# Fitting a Minibinder to the Helices of a DUF86 Protein

Let's begin with the surface our binder covers. It is a helical face of a DUF86 domain-containing protein from candidate division MSBL1, formed by helices near the two ends of the chain. A patch of leucines lies among acidic and basic side chains.

Here is the target, which may be one domain of the full protein: MDQERIDRYLEKLLRVRERSGNLEEWLAEGSEPLLTNTERRLATYKAFQEVVEAITDVCAMFAADNEMGVGDDYENLDKAAGRLYDEKIKRGLETANGLRNRIVHEYNKFENRRALENMKGLLKTIKMFEKEARGWIRSR

And here is our starting binder, 65 residues long: MSFSDLSEDEKDEIFFDLAVIYLEARRKGLSLKEFYEASAAELGPKNPNFEEYFDEFLKDYAPPI

Structure prediction before any mutation:
């Protein structure tokens, strides 16, 4: 794998680290403060979207670089499991991708509370992905 | 503290601190010397063995020259 490709992986993982830091800060007090602060709530949704897209981009790059074929986001998560990241967090990553899709395509005030609470519960999974993918790149 | 004495978490932290500076250096077209100088300025005061950590980053991140 050439240096330019390694740089692209690192850029995606840096995005995950930066945006998950934003999420951690904005979700620190749970969903309640964000239900009445539309500006910060929308920023939180955007940061989450960016995290998930960076994760699925890395999985797609992994699938391509290992000649496994590039599919949709769920297919690429599956192809990367057990190699780029530990299989045990795969369901959490699938949940994150499903939540991102719902945020992008649907909007509902009742859904906002549940979405934000689910998002907070996924932060550990997101951090584990970043650490494991970083370890994979380092071993290359 | 020698690089080999660091925990895996400490190694990962140094790796990402260097990776942030490295990607910026790449965007600016900086030389390896300029990358080293920027890294030493930012990370050196907190890391007495910084030069060893920098050398390990180059080995682990980039293929041998």
């Amino acid at each position: 794998m050439d240096q330019e490709r390694i740089d692209r992986y690192l850029e995606k993982l840096l995005r995950v680290r930066e945006r998950s830091g934003n999420l951690e800060e904005w979700l620190a007090e749970g969903s309640e403060p964000l239900l009445t602060n539309t500006e910060r709530r929308l920023a939180t949704y955007k940061a989450f979207q960016e995290v998930v897209e960076a994760i699925t981009d890395v999985c797609a790059m992994f699938a391509a670089d290992n000649e496994m074929g590039v599919g949709d986001d769920y297919e690429n998560l599956d192809k990367a499991a057990g190699r780029l990241y530990d299989e045990k967090i795969k369901r959490g990553l699938e949940t994150a991708n499903g939540l991102r899709n719902r945020i992008v395509h649907e909007y509902n005030k009742f859904e906002n509370r549940r979405a934000l609470e689910n998002m907070k519960g996924l932060l550990k999974t997101i951090k584990m992905f970043e650490k494991e993918a970083r370890g994979w790149i380092r071993s290359r | 503290m020698s690089f080999s004495d660091l925990s895996e978490d400490e190694k990962d932290e140094i790796f990402f601190d260097l990776a942030v500076i490295y990607l910026e250096a790449r965007r600016k077209g900086l030389s390896l010397k300029e990358f080293y100088e920027a890294s030493a300025a930012e990370l050196g005061p907190k890391n007495p063995n910084f030069e060893e950590y920098f050398d390990e980053f180059l080995k682990d991140y980039a293929p041998p020259i």

Every structure and every effect on binding we discuss is predicted by computer, not measured. A script chooses the mutations, and each mutant is compared with the current lead, the best design up to that point. We set out from a binder that cannot be placed on the target with confidence.

## 1. D12→Y + D17→S + R26→G

Our first mutant, D12→Y + D17→S + R26→G, scores below the starting design. All three mutations remove a charge from the binder's first helix, and glycine also tends to destabilize helices. Neither design has a dependable placement, however, so contacts cannot explain the drop. We keep the starting sequence.

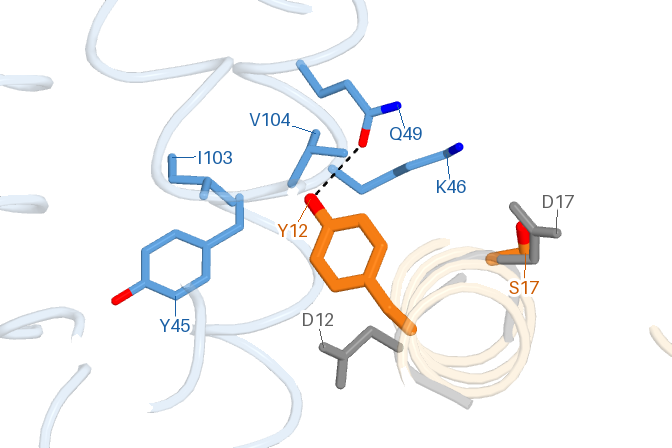
Binder mutations D12→Y and D17→S near target Y45, K46 and Q49, with the old binder laid onto the new pose, old side chains in gray, new ones in orange and target residues in blue. Here and below, any dashes link polar atoms that lie close in one sampled model; the discussion ignores those that don't recur across predictions.

## 2. Y22→F

Y22→F also scores below the start. It removes only a hydroxyl group from a ring in the first helix. The binder's position remains uncertain, so we cannot say what that hydroxyl contributes. Y22 stays.

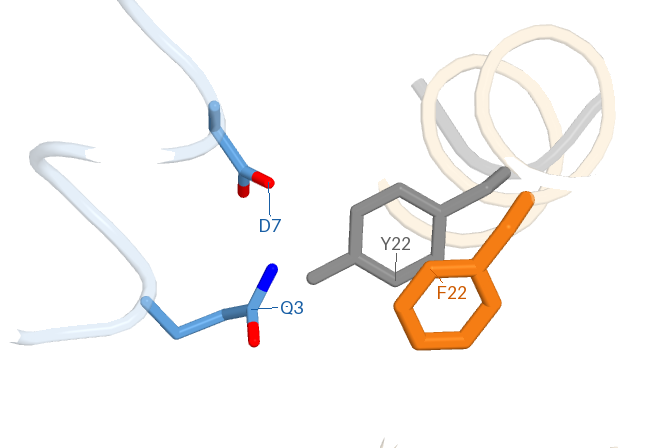
Binder mutation Y22→F, with target Q3 and D7.

## 3. K11→Q + E13→D + L23→M

With K11→Q + E13→D + L23→M, the binder is expected to be stronger, and for the first time it settles into a credible pose. Look along its first helix. Q11 hydrogen-bonds to target R138, D13 forms salt bridges with target R17 and R134, and M23 rests against target D7 and E11.

Each makes chemical sense. Glutamine can accept a hydrogen bond from an arginine that lysine would repel, aspartate keeps the negative charge on a shorter arm, and flexible methionine can lie along neighboring side chains. They arrive together, so we cannot divide the credit. All three enter the current lead.

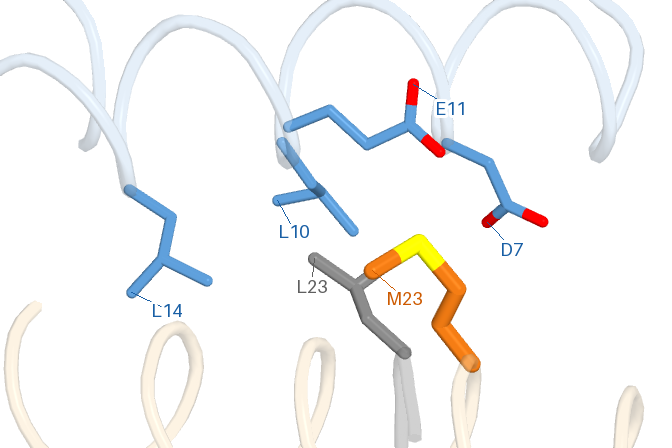
Binder mutation L23→M, with target D7, L10, E11 and L14.

## 4. D12→N

The single mutation D12→N scores above the current lead. In the first helix, binder D12 sits against target G135 and forms a salt bridge with target R138. Asparagine, nearly identical in shape, stays against the glycine and meets the arginine with a hydrogen bond.

Why would giving up a salt bridge help? Perhaps a neutral amide is easier to tuck against the target's helix than a carboxylate, which holds its water tightly. It may also ease repulsion in this acidic stretch of the binder. We carry N12 forward.

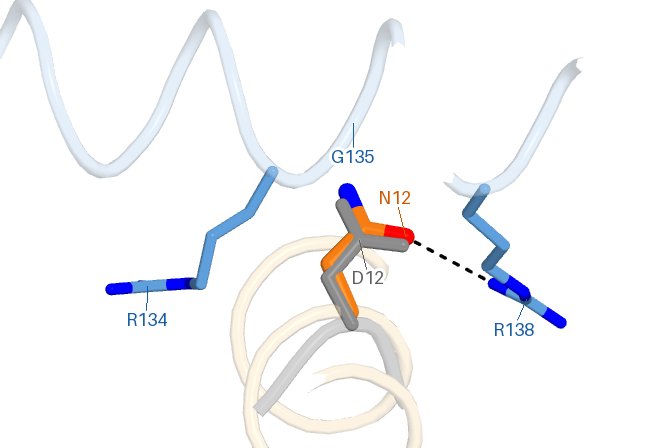
Binder mutation D12→N, with target R134, G135 and R138.

## 5. F16→I

F16→I is expected to be a much weaker binder. In the current lead, this first-helix phenylalanine nestles among target L10, L13 and L14 and against R17 and R134. With isoleucine, the pose is no longer reliable.

Both side chains are hydrophobic, so shape is the likely issue. A broad, flat ring can cover leucines while lying against arginines, whereas isoleucine is shorter and branches close to the backbone. We keep F16.

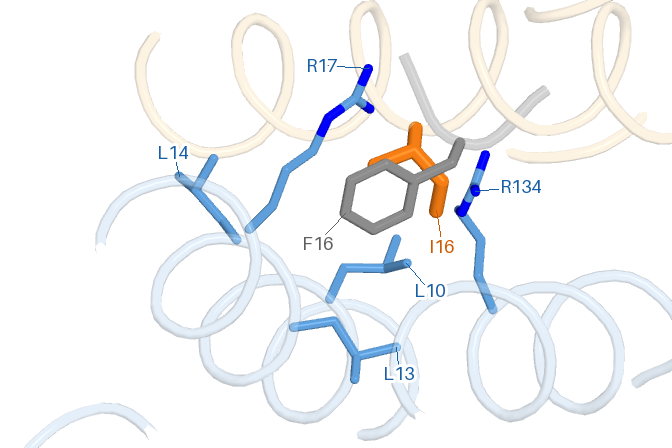
Binder mutation F16→I, with target L10, L13, L14, R17 and R134.

## 6. F3→L + F15→I + F16→Y

Next comes F3→L + F15→I + F16→Y, which scores far below the current lead. Binder F3, in the opening loop, and F15, in the first helix, both lean on target R138, while F16 occupies the leucine patch. The mutant has no trustworthy placement.

Aromatic rings make good partners for arginine, and two are removed here. Tyrosine keeps the ring at position 16 but may push a hydroxyl into nonpolar surroundings. Any of these could be responsible, and we retain none.

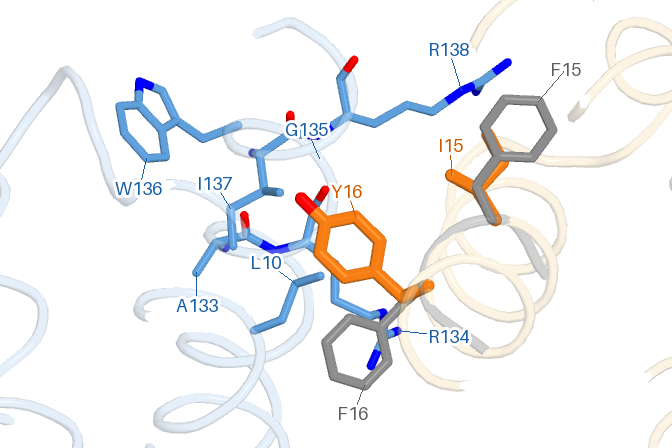
Binder mutations F16→Y and F15→I laid onto the earlier design's pose, with target residues including L10, R134 and R138.

## 7. Q11→K + M23→R + P63→R

A much weaker binder is predicted for Q11→K + M23→R + P63→R. Binder Q11 gives up its hydrogen bond to target R138, and M23 its place against target D7 and E11. P63, in the tail, has no lasting contact to lose.

The mutant cannot be placed with confidence. It adds three positive charges opposite an arginine-rich surface, so repulsion is plausible, but this combination cannot identify a culprit. The current lead stands.

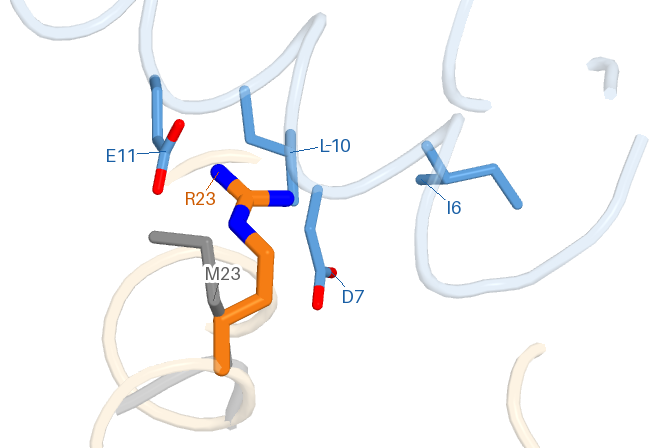
Binder mutation M23→R laid onto the earlier design's pose, with target I6, D7, L10 and E11.

## 8. M23→R

On its own, M23→R scores far below the current lead. You might expect arginine to suit target D7 and E11, the acidic residues that methionine touches, yet the pose becomes uncertain.

Methionine presumably serves as a nonpolar spacer against their carbon atoms. An arginine may be too bulky or too charged for that space, especially with binder R26 and R27 one helical turn away. This mutation alone could account for the previous mutant's fall. M23 remains.

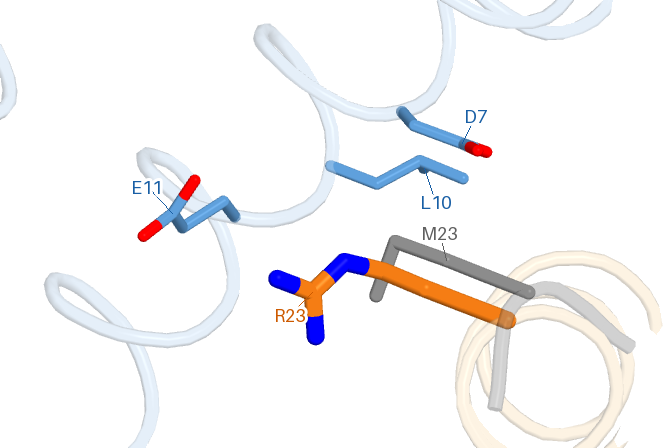
Binder mutation M23→R, with target D7, L10 and E11.

## 9. K28→A

K28→A is expected to be a stronger binder. Neither residue, at the far end of the first helix, makes a consistent contact with the target. Elsewhere, binder N12 now touches target R134, binder D13 stops packing against that arginine, and binder D9 loses its packing and salt bridge with target K131.

Those shifts do not explain the gain. Alanine favors helices, and removing a lysine next to binder R26 and R27 may relieve repulsion, so the benefit could be indirect. A28 joins the current lead.

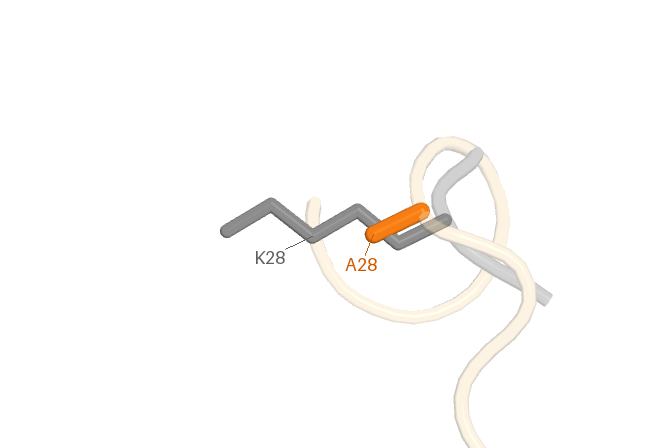
Binder mutation K28→A, with no target residue close enough to draw.

## 10. F16→W + M23→R + Y61→N

The mutant F16→W + M23→R + Y61→N scores far below the current lead. It enlarges the ring on the target's leucine patch, puts arginine beside target D7 and E11 again, and shortens a third-helix tyrosine that only grazes target Q3 and I6. No dependable pose survives.

Since M23→R is so damaging by itself, we learn little about tryptophan or asparagine here. All three mutations are dropped.

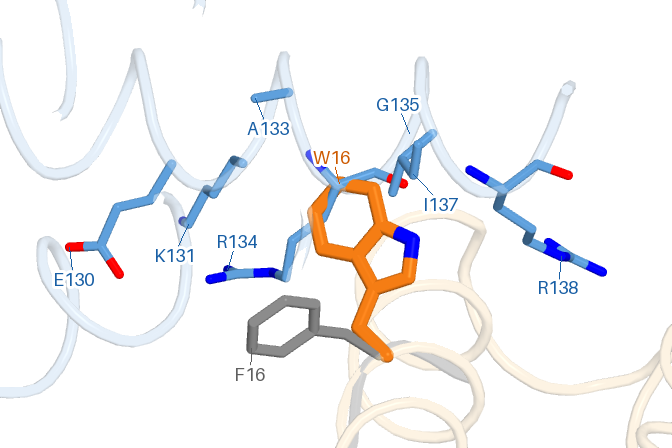
Binder mutation F16→W laid onto the earlier design's pose, with target residues including K131, R134 and R138.

## 11. Q11→R + A19→D + R26→Y

For Q11→R + A19→D + R26→Y, the prediction is a much weaker binder. In the current lead, Q11 hydrogen-bonds to target R138, A19 sits on target L10, and R26 touches target Q3 while forming a salt bridge with target D7.

The mutant docks differently. Its R11 finds no regular partner, D19 pairs with target R114 and hydrogen-bonds to N118, and Y26 hydrogen-bonds to target E106. The original site probably becomes unfavorable, with a charge against leucine, an arginine facing arginine and a salt bridge gone. New polar contacts, then, need not mean a better design. We stay with the current lead.

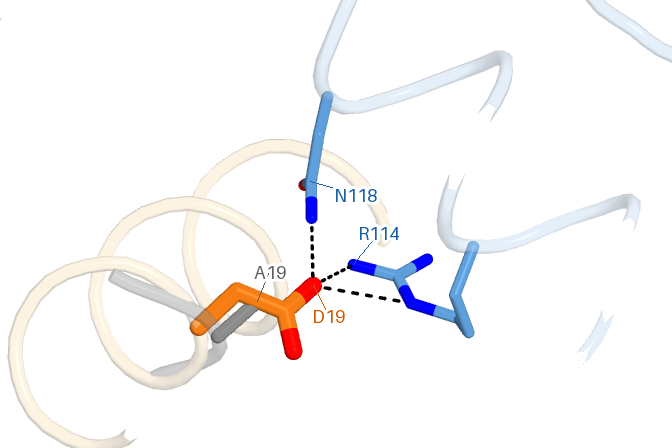
Binder mutation A19→D, with the old binder laid onto the new pose beside target R114 and N118.

## 12. D60→E

Lengthening one acidic side chain, D60→E, gives a mutant that scores above the current lead. In the binder's third helix, aspartate makes no sustained contact, but glutamate forms a salt bridge with target R138. The extra methylene apparently supplies the necessary reach.

Binder D13 loses its salt bridge with target R17, yet the balance is favorable. We carry E60 forward.

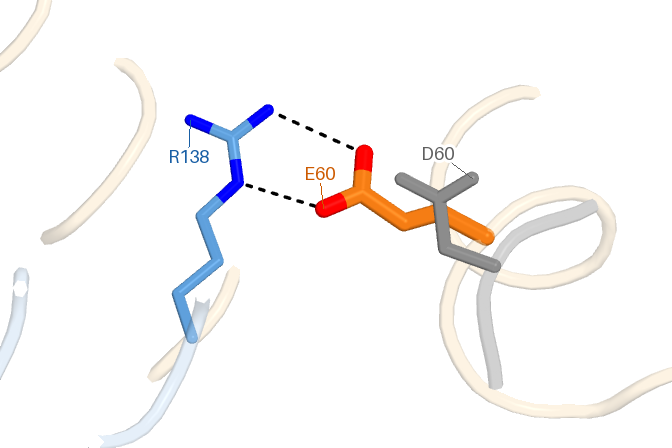
Binder mutation D60→E, with target R138.

## 13. P64→K

P64→K scores about level with the current lead. The proline, in the binder's tail, has no persistent contact, and lysine merely brushes target R138 and R140, whose charge it shares. The salt bridge from binder D13 to target R17 returns without any clear benefit. We keep P64.

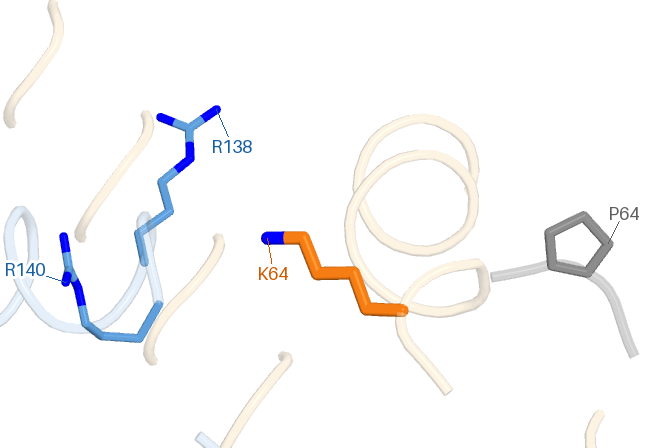
Binder mutation P64→K, with the old binder laid onto the new pose beside target R138 and R140.

## 14. N12→D + F15→V + Y61→W

Combining N12→D + F15→V + Y61→W yields what is expected to be a much weaker binder. Binder N12 lies against target R134 and G135 and hydrogen-bonds to R138, whereas D12 keeps only a salt bridge with R138. V15 still touches that arginine, but without phenylalanine's ring. Binder Y61, which in the current lead hydrogen-bonds to target Q3, gives way to a tryptophan resting on target I137 and R138.

Reversing the earlier gain at position 12 probably contributes, though we cannot separate it from the other two mutations. None is kept.

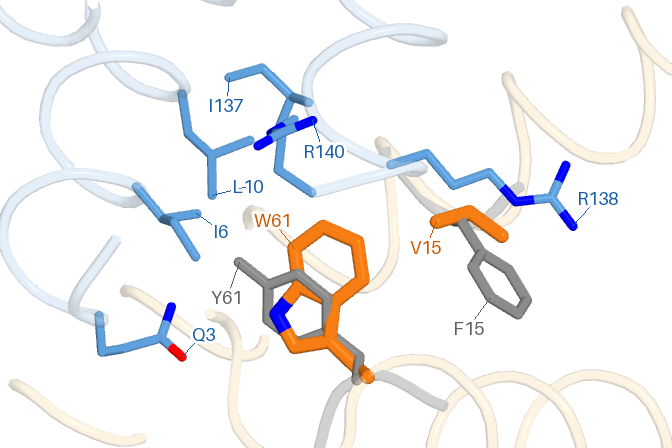
Binder mutations Y61→W and F15→V, with target residues including Q3, I137 and R138.

## 15. D17→Q + Y61→W + I65→H

D17→Q + Y61→W + I65→H scores far below the current lead. It removes the charge that pairs binder D17 with target R17 and the hydroxyl-bearing ring of Y61, which hydrogen-bonds to target Q3. The terminal I65 has no stable contact.

Confidence in the pose is lost. Y61→W now appears in two poor mutants, which makes it suspect, but it is never tested alone. The current lead is unchanged.

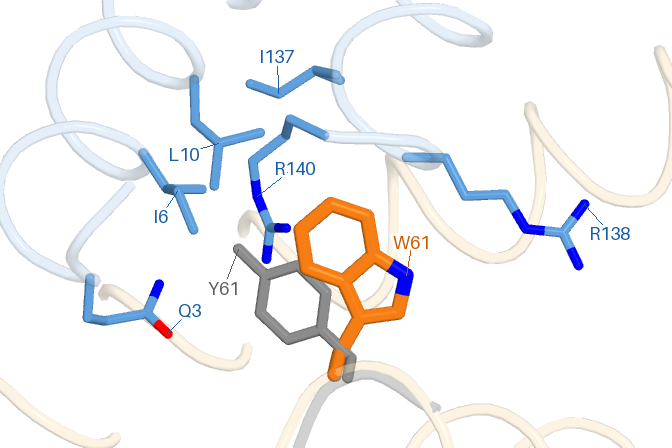
Binder mutation Y61→W laid onto the earlier design's pose, with target residues including Q3, I6 and R138.

## 16. I65→H

By itself, I65→H is expected to bind about as well as the current lead. Neither side chain engages the target consistently, and the salt bridge between binder D13 and target R17 again reappears without improving matters. This suggests that the previous loss comes from D17→Q, Y61→W or both. I65 stays.

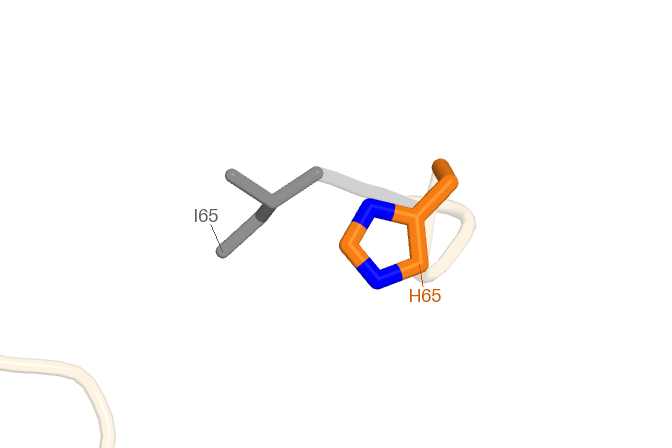
Binder mutation I65→H, with the old binder laid onto the new pose and no target residue close enough to draw.

## What the predictions favor

Our best design is mutant 12, carrying K11→Q + D12→N + E13→D + L23→M + K28→A + D60→E. It scores far above the start and has a confidently predicted interface.

Here is its sequence: MSFSDLSEDEQNDIFFDLAVIYMEARRAGLSLKEFYEASAAELGPKNPNFEEYFDEFLKEYAPPI

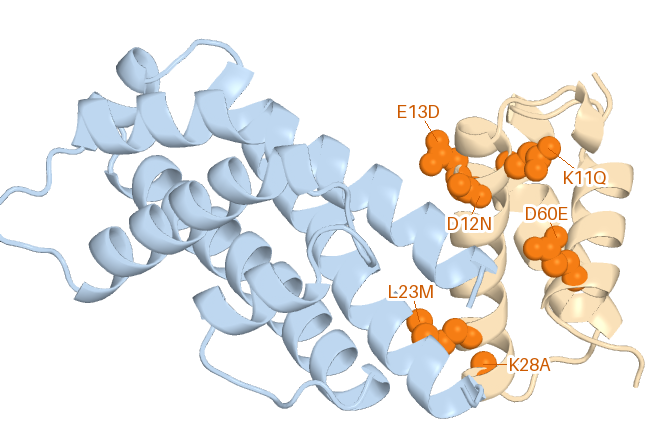
The final complex, with the target in pale blue, the binder in pale orange and side chains that differ from the start as orange spheres.

So what does this target want? The predictions favor a helix with a nonpolar center: binder F16 on the leucine patch, small A19 on target L10, V20 on target L14, and uncharged M23 against target D7 and E11.

Around that center, charges complement each other. Binder D9, D13 and D17 pair with target K131, R134 and R17, respectively, while binder R26 and R27 meet target D7 and E11. Target R138 gathers a varied set of binder partners: the amides of Q11 and N12, the ring of F15 and the long acidic arm of E60. Binder Y61 adds a hydrogen bond to target Q3.

The clearest things to avoid are isoleucine at binder position 16 and arginine at 23, and the predictions prefer asparagine to aspartate at 12 and glutamate to aspartate at 60. Positive charge at 11, acid at 19 and replacements for F15 or Y61 also look unfavorable, though that evidence comes only from combined mutations.